# A nanobody against an HTH-like domain from Turicibacter

A tyrosine on one of the target's helices sat at the centre of this site, offering a ring to lean on and a hydroxyl for hydrogen bonds. The target was an HTH-like domain-containing protein from Turicibacter, and the binder was a 120-residue nanobody.

Target sequence: MEELRLGKALRELYNQAAQAQDRVIMLYLFGVKHGKMIVEKQLSLSYILCYAQLPESYRSEIEKGIKLGQYVKAIER

Starting nanobody: EVQLVESGGGLVQPGGSLRLSCTTSTSISRAYVAGWYRQAPGKQRELVASIRSDGKIDYADSMKGRFTISRDNARNTVFLEMNNLTTEDTAVYYCNAIYRGSDDYSNSYWGQGTQVTVSS

Folding the sequences together gives this model.
């Protein structure tokens, strides 16, 4: 359930990218926003990416976002 | 290449039951995720139930307790048993299977959909 919900959130965020180069930034942003829960609940990035219909190779970018989230918070709009 | 064919939809009275079937052209036991989604008129497609390769089963909260997903690997079939149906369950139901490809990309396949109509 939580991997499915996060996969949907990841797809939505990814689709918000105005340009292709912003897509990597959206992967980082996802990690910043959700990284605490992913780590605390030991959620699977592989299933999250699968539900988002995104490549497994994007795991590394999300992990960088998770690390970045230890230092920054996303701005709510 | 992977083909999914749904069956079992139809017209049913409120309180009734239906069993949906989805037969795959390849081994369903190798699907990373298999599941059922539905789309009612004017609404977005939503998850109903999924079964993962690790055995975890997920249900949308509104279906929990009324619907049961299962699979039969020998017949390459995924089932959705729907009980105590209401008019709010009226939708097109889609089978979905996700396989991991050799290029690390997940390949998602969808059936054509089967109509379920709950009406008195």
């Amino acid at each position: 359930m939580e991997e499915l919900r996060l996969g949907k959130a990841l797809r939505e965020l990814y689709n918000q990218a105005a340009q292709a180069q912003d897509r990597v930034i959206m992967l980082y942003l996802f990690g910043v926003k959700h990284g605490k829960m992913i780590v605390e609940k030991q959620l699977s990035l592989s299933y999250i990416l699968c539900y988002a219909q995104l490549p497994e190779s994007y795991r590394s970018e999300i992990e960088k976002g998770i690390k970045l989230g230890q230092y920054v918070k996303a701005i709510e709009r | 290449e992977v083909q999914l064919v749904e069956s079992g939809g139809g017209l049913v009275q409120p309180g009734g039951s239906l069993r949906l079937s989805c037969t795959t052209s390849t081994s369903i036991s190798r699907a990373y995720v298999a599941g059922w989604y539905r789309q009612a008129p004017g609404k977005q497609r939503e998850l109903v139930a999924s079964i993962r390769s690790d055995g975890k089963i997920d249900y949308a909260d509104s279906m929990k307790g009324r619907f049961t997903i299962s699979r039969d690997n020998a017949r390459n079939t995924v089932f959705l048993e729907m009980n105590n149906l209401t008019t709010e369950d009226t939708a097109v139901y889609y089978c979905n299977a996700i396989y991991r490809g050799s290029d690390d990309y997940s390949n998602s396949y969808w059936g054509q959909g089967t109509q379920v109509t709950v009406s008195s």

Residues were numbered sequentially along each chain, without an antibody numbering scheme. Every structure and every effect on binding was computed rather than measured.

At the start, the binder's CDR1 loop lay against the helix carrying target Y47, C50 and Y51. CDR2 reached from Y47 to the target's M1 and E3, while CDR3 met target C50 and the stretch from P55 to S57. Each trial altered the running best, initially the starting nanobody, and its replacements were kept only if it fared better.

## The loops around the Y47 helix

Trial 1 made the CDR2 replacements S50Y/R52Y, which were predicted to diminish binding. Binder S50 had only grazed target Y51, whereas R52 had formed a salt bridge with target E3 and rested against Y47. The variant could not be placed reliably on the target. Losing the charge pair was a plausible cause, though the added bulk at position 50 could also have mattered.

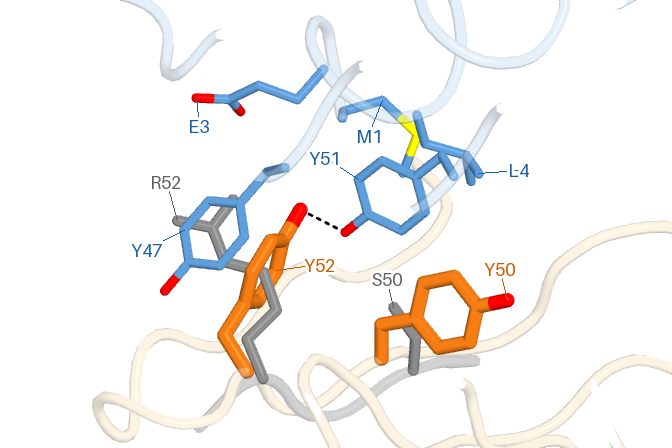
S50Y/R52Y near target M1, E3, L4, Y47 and Y51, with old side chains in gray, new ones in orange and target residues in blue. These views use one predicted model apiece and draw its polar contacts as dashes; the description keeps to bonds found in a majority of the models.

Trial 2 introduced S106Y in CDR3, and the modelled interface improved. The serine had scarcely reached target C50. The tyrosine lay against target L49, C50 and E56 and hydrogen-bonded to E56 and the backbone of S46, suggesting that a ring with a polar tip suited this partly greasy, partly polar patch. Elsewhere, the backbone of binder S53 gained a hydrogen bond to target Y47, and binder V33 lost contact with C50. S106Y joined the running best.

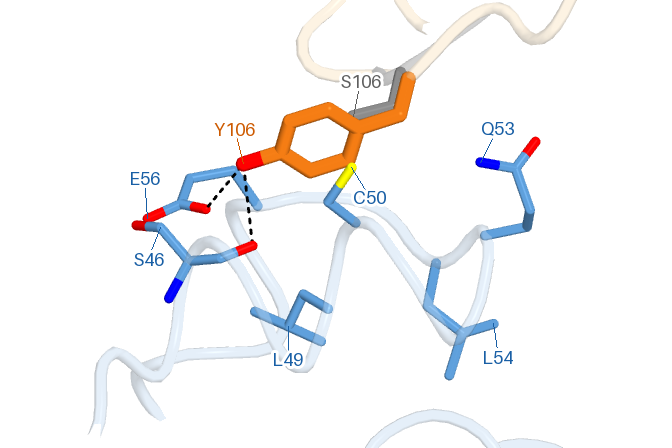
S106Y beside target S46, L49, C50 and E56.

In trial 3, Y32W in CDR1 was predicted to be harmful. The tyrosine had covered target S46, Y47 and C50, but tryptophan gave up S46, and binder D104 stopped resting on target S57. The larger ring apparently fitted this helix face less well.

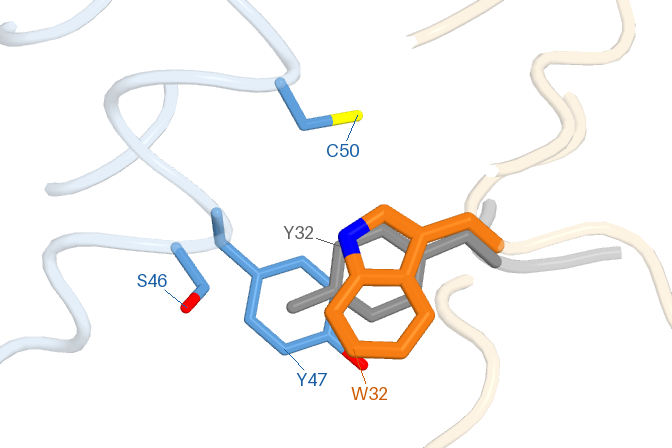
Y32W against target S46, Y47 and C50.

Trial 4 paired S53D in CDR2 with Y105D in CDR3, and the modelled interface deteriorated sharply. Binder D53 still hydrogen-bonded to target Y47, but no longer through its backbone, and D105 lost the tyrosine's contact with target P55. Binder D54 also lost its backbone bond to Y47, and Y106 let go of target S46 and L49. Extra negative charge may have been unwelcome at a site bearing E3 and E56, but neither replacement was tested alone.

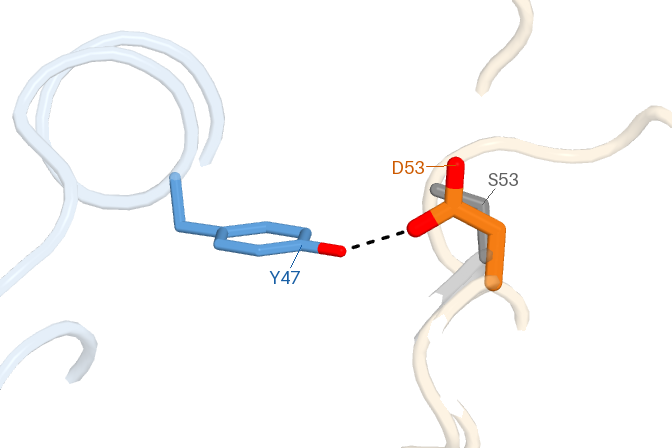
S53D next to target Y47.

## The acidic flanks, target E56 and E3

R100D, the CDR3 replacement of trial 5, was predicted to be severely damaging. In the running best, the arginine only brushed target E56, yet the variant had no dependable binding position. So light a contact explained little, although repulsion between aspartate and the target glutamate was one possibility.

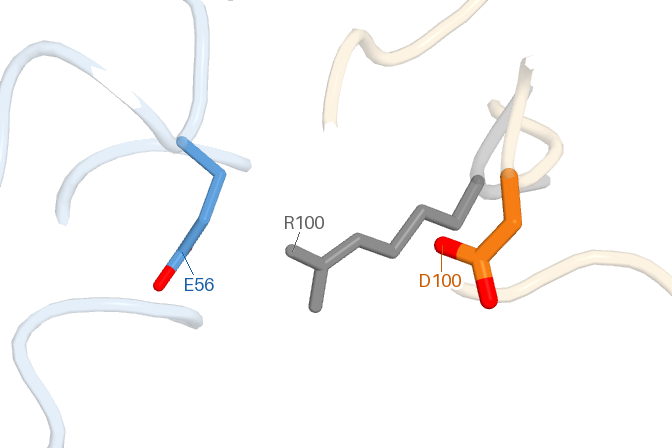
R100D near target E56.

Trial 6 tested Y106H, which was predicted to diminish binding greatly. Histidine kept the contact with target C50 but lost those with S46, L49 and E56, hydrogen bonds included. Its smaller ring probably could not span the patch.

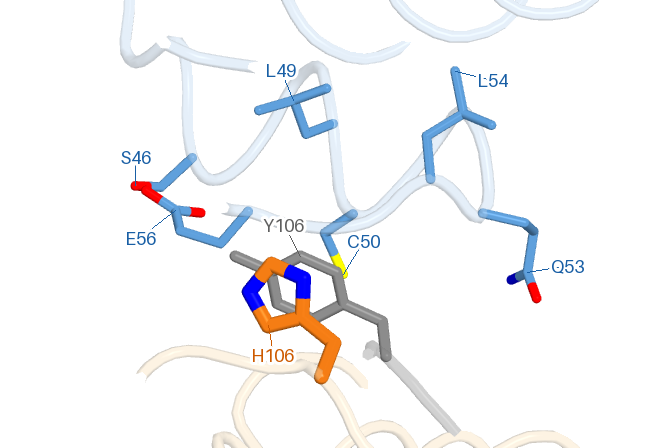
Y106H with target S46, L49, C50 and E56.

With R52V in trial 7, the modelled interface deteriorated badly. A short, neutral valine could not reproduce the arginine's salt bridge to target E3 and offered less surface to Y47. No trustworthy arrangement of the complex emerged, but this single replacement suggested that CDR2 relied on the arginine's reach and charge.

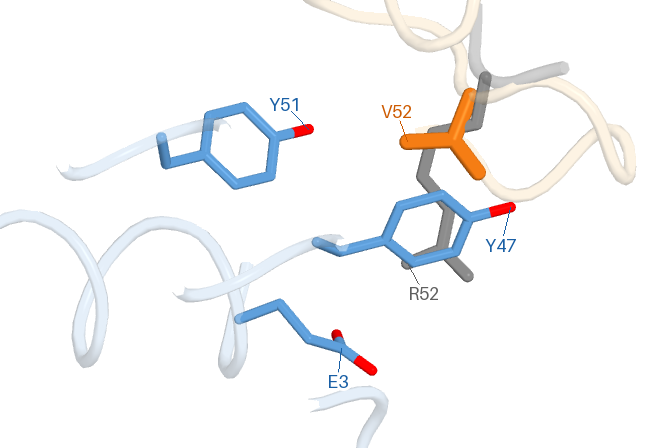
R52V near target E3, Y47 and Y51.

Trial 8 combined R52Y/R100E and was predicted to be very harmful. It removed the binder arginine paired with target E3 and put an acid in place of the one near target E56. The binding position again became uncertain, consistent with a poorer charge match on both flanks.

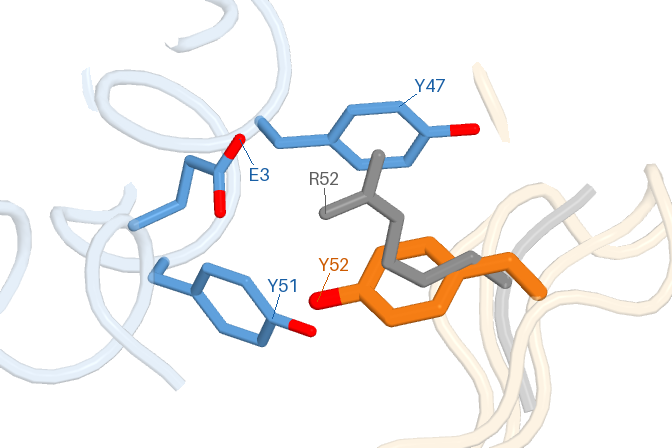
R52Y near target E3, Y47 and Y51, with the variant overlaid on the earlier design's pose.

## The target's N-terminus and its Q53 to P55 loop

In trial 9, D58N in CDR2 was predicted to diminish binding. The aspartate had lain against target M1 and hydrogen-bonded to its backbone, while asparagine made only glancing contact. Binder S53 and D54 also lost their backbone bonds to target Y47. Since aspartate and asparagine are similar in size, the carboxylate itself seemed to matter.

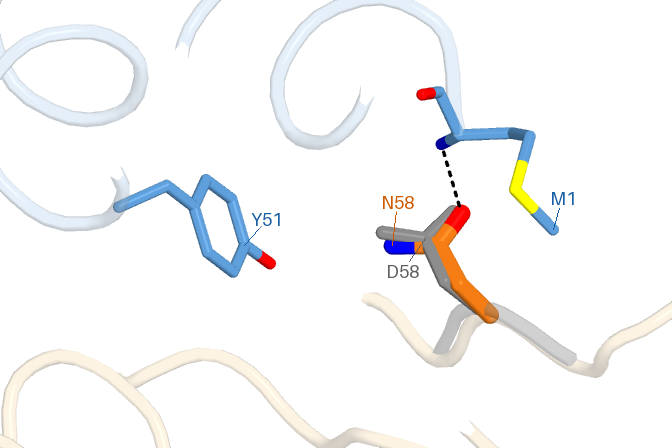
D58N beside target M1 and Y51.

Trial 10, Y32R/Y106R, was predicted to be damaging. Binder R32 kept target C50 but not S46 or Y47, and R106 held none of the tyrosine's contacts steadily. The nanobody shifted, breaking the backbone-to-backbone hydrogen bond between its D104 and target E56. Flexible arginines seemed poor substitutes for the rings, though their separate effects were unresolved.

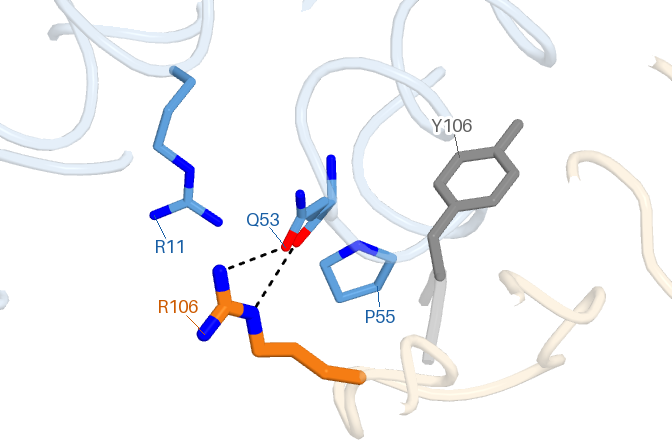
Y106R with target R11, Q53 and P55, with the old binder overlaid on the new pose.

Trial 11 brought Y105T/S108A into CDR3 and was predicted to boost binding. Threonine only skimmed target P55, where the tyrosine had rested, and binder D104 eased off target S57. However, position 108 went from faint contact with target Q53 to a hydrogen bond through its own backbone, and the backbone of binder Y106 bonded to Q53 too. Smaller side chains may have let the main chain settle closer. Both replacements entered the running best, and neither could be credited alone.

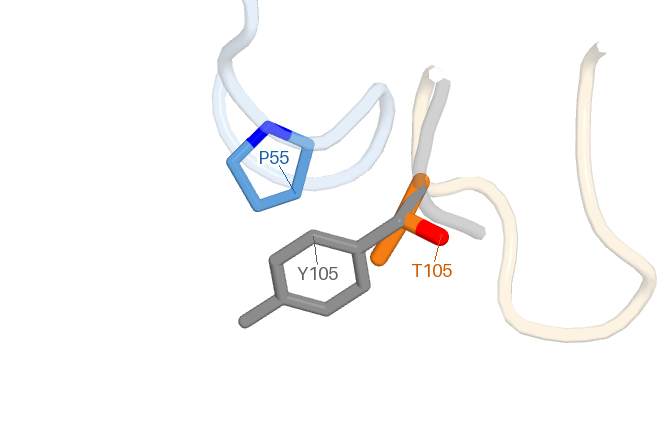
Y105T next to target P55.

## Across the helix face, from target E3 to E56

In trial 12, the CDR2 pair R52M/D54W was predicted to be highly damaging. Binder R52 had paired with target E3, both old side chains had leaned on target Y47, and the D54 backbone had bonded to it. The variant could not be positioned with confidence. Methionine offered length without charge, which fitted the other results at position 52, but the bulky tryptophan could have contributed.

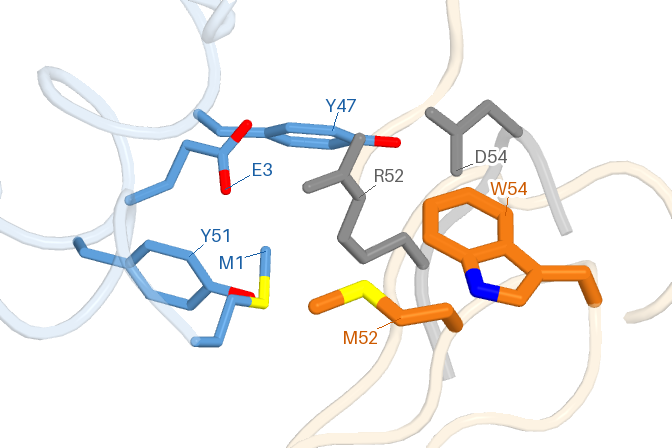
R52M/D54W near target M1, E3, Y47 and Y51.

Trial 13 made Y32R/D58P, and the modelled interface deteriorated steeply. The nanobody moved, and its R32 left target S46 and Y47 to lie along C50, P55 and E56, with a salt bridge to E56 and a hydrogen bond to the L54 backbone. Binder P58 lost the aspartate's hold on target M1 and merely grazed R59, while the binder's framework L47 also left M1. The new salt bridge apparently did not make up for these losses.

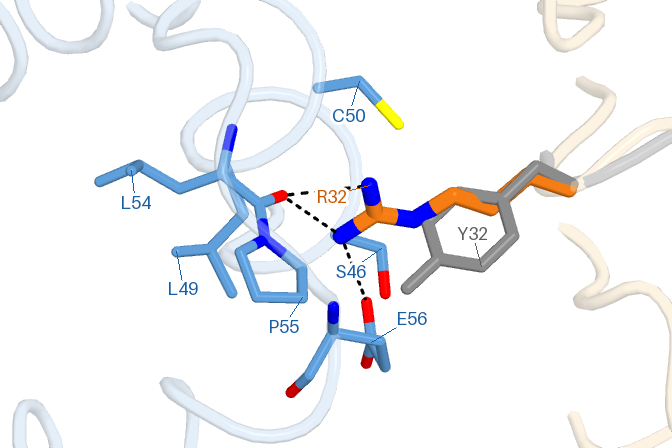
Y32R with target S46, C50, L54, P55 and E56, with the old binder overlaid on the new pose.

R100T, in trial 14, was predicted to diminish binding substantially. The arginine had by now been resting against target E56, and with threonine no reliable placement was found. Because threonine is neutral, repulsion alone could not explain the results at this position. The arginine's length or positive charge probably helped in its own right.

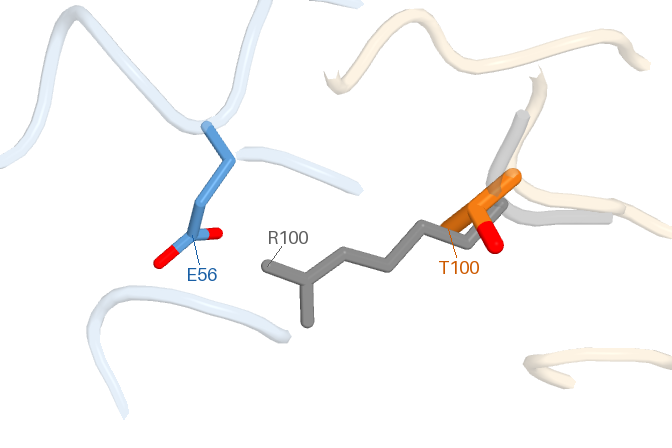
R100T near target E56, with the variant overlaid on the earlier design's pose.

Trial 15 restored a starting residue with Y106S, which was predicted to be very harmful. Serine hardly reached target C50 and Q53, giving up the tyrosine's fit against L49, C50 and E56 and its hydrogen bonds to Q53 and E56. The altered CDR3 evidently still depended on that ring.

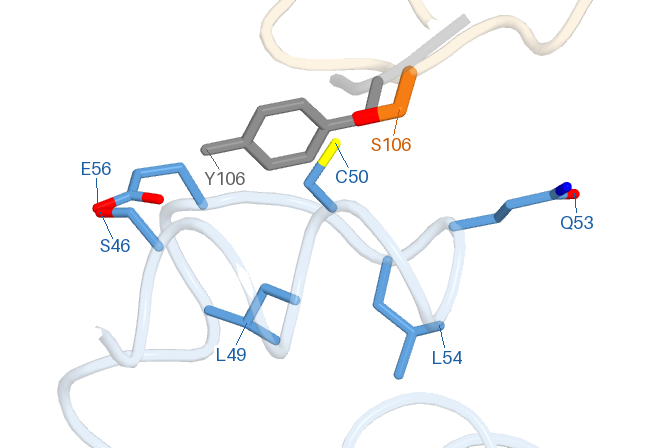
Y106S beside target L49, C50, Q53 and E56.

Trial 16 placed S53K in CDR2 and was predicted to be advantageous. The contacts did not readily explain this, since lysine only brushed target Y47, to which the serine had hydrogen-bonded. Binder A108 gained packing against target Q53, but Y106 lost its backbone bond there, and binder Y32 withdrew from target S46 and C50. Added positive charge may have suited the site's glutamates, although the lysine formed no salt bridge. S53K was carried into the running best.

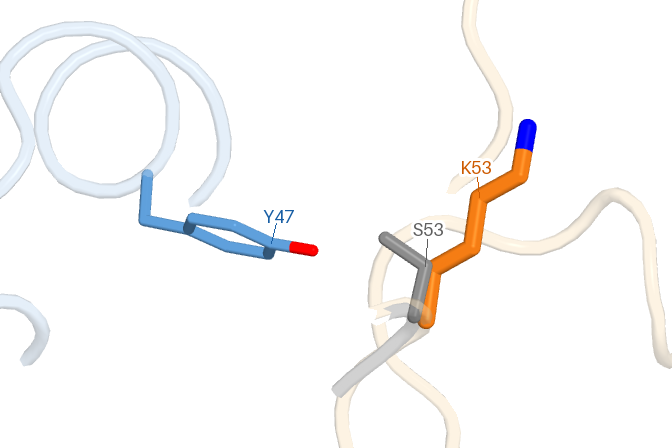
S53K next to target Y47.

In trial 17, D58I/R100T was predicted to diminish binding drastically. Isoleucine lacked the carboxylate that had bonded to the backbone of target M1, and threonine lacked the arginine's reach toward target E56. The resulting geometry was too uncertain to interpret. R100T had already been predicted to be very harmful alone, so the effect of D58I remained unclear.

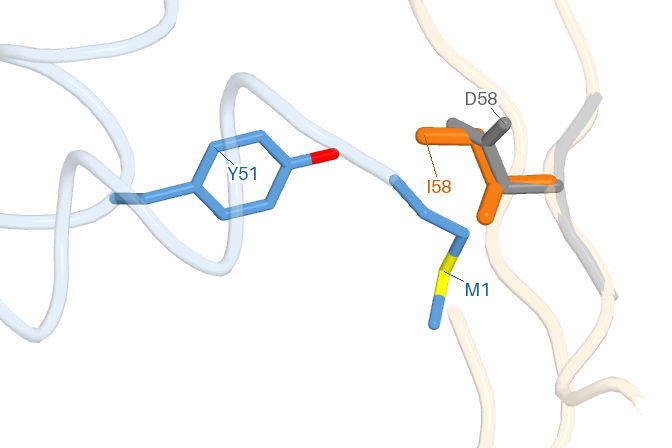
D58I near target M1 and Y51, with the variant overlaid on the earlier design's pose.

Trial 18 joined D54E/Y106R, and the modelled interface deteriorated greatly. Binder E54 still lay against target Y47 and hydrogen-bonded to it, though no longer through its backbone. R106 lost target L49 but touched C50 and Q53, bonded to the S46 backbone and formed a salt bridge with E56. Meanwhile, binder Y32 and V33 lost their packing against Y47, and binder K56 lost its salt bridge to target E3. Those losses may have outweighed the gains, which included new Y32 contacts with the helix.

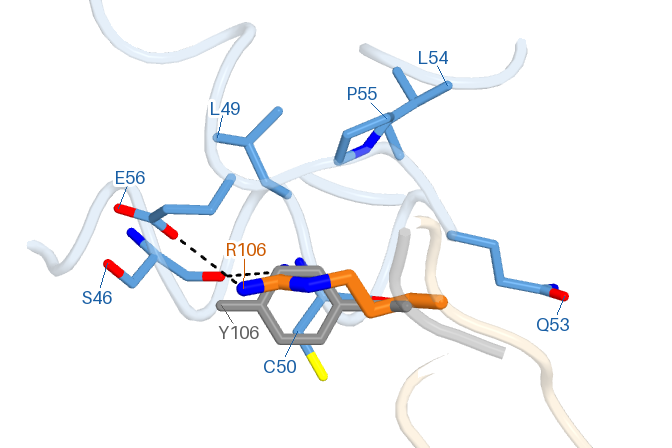
Y106R among target S46, L49, C50, Q53 and E56.

Trial 19 tested V33I in CDR1, which was predicted to be severely damaging. Isoleucine retained the valine's contacts with target Y47 and Y51 and added C50, so the contacts offered no explanation. The extra carbon may have crowded a snug fit.

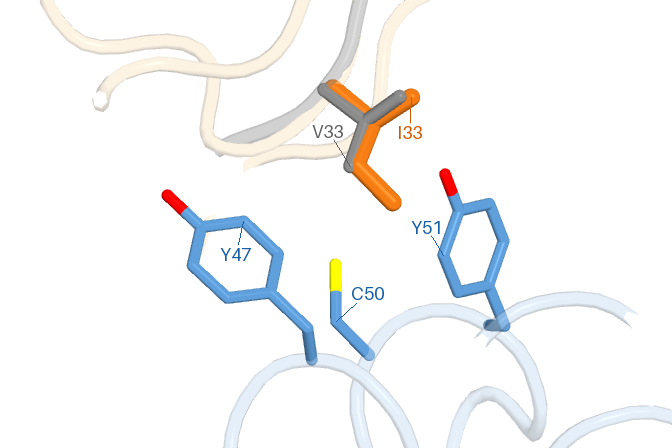
V33I against target Y47, C50 and Y51.

## The interface as a whole

The best design overall came from trial 16 and carried S53K/Y105T/S106Y/S108A. It was predicted to bind far better than the starting nanobody, with a confidently modelled interface.

Final sequence: EVQLVESGGGLVQPGGSLRLSCTTSTSISRAYVAGWYRQAPGKQRELVASIRKDGKIDYADSMKGRFTISRDNARNTVFLEMNNLTTEDTAVYYCNAIYRGSDDTYNAYWGQGTQVTVSS

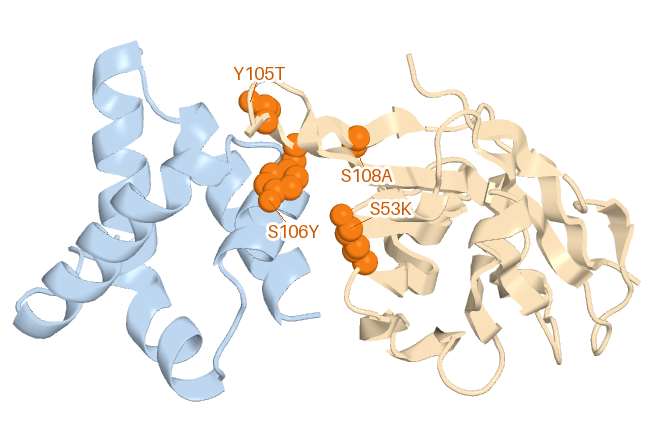
The final complex, with the target in pale blue, the binder in pale orange and the side chains that differed from the start as orange spheres.

The predictions favored a binder that covered the target's Y47 helix with closely fitting side chains: Y32 and V33 from CDR1, D54 from CDR2 and I98 from CDR3. At binder position 106 they preferred tyrosine, whose ring covered target L49 and C50 while its hydroxyl reached E56. On the flanks they favored long, positive side chains, with binder R52 and K56 at target E3 and R100 at target E56, along with an aspartate at 58 for the backbone of target M1. They also preferred lysine at binder position 53, and the small T105 and A108, taken together, beside the target's Q53 to P55 loop.

The predictions argued against replacing binder R52, R100 or Y106, neutralizing D58, or enlarging positions 32 and 33. Variants that added acidic residues also fared poorly, and new salt bridges to target E56 were not enough when contacts elsewhere gave way.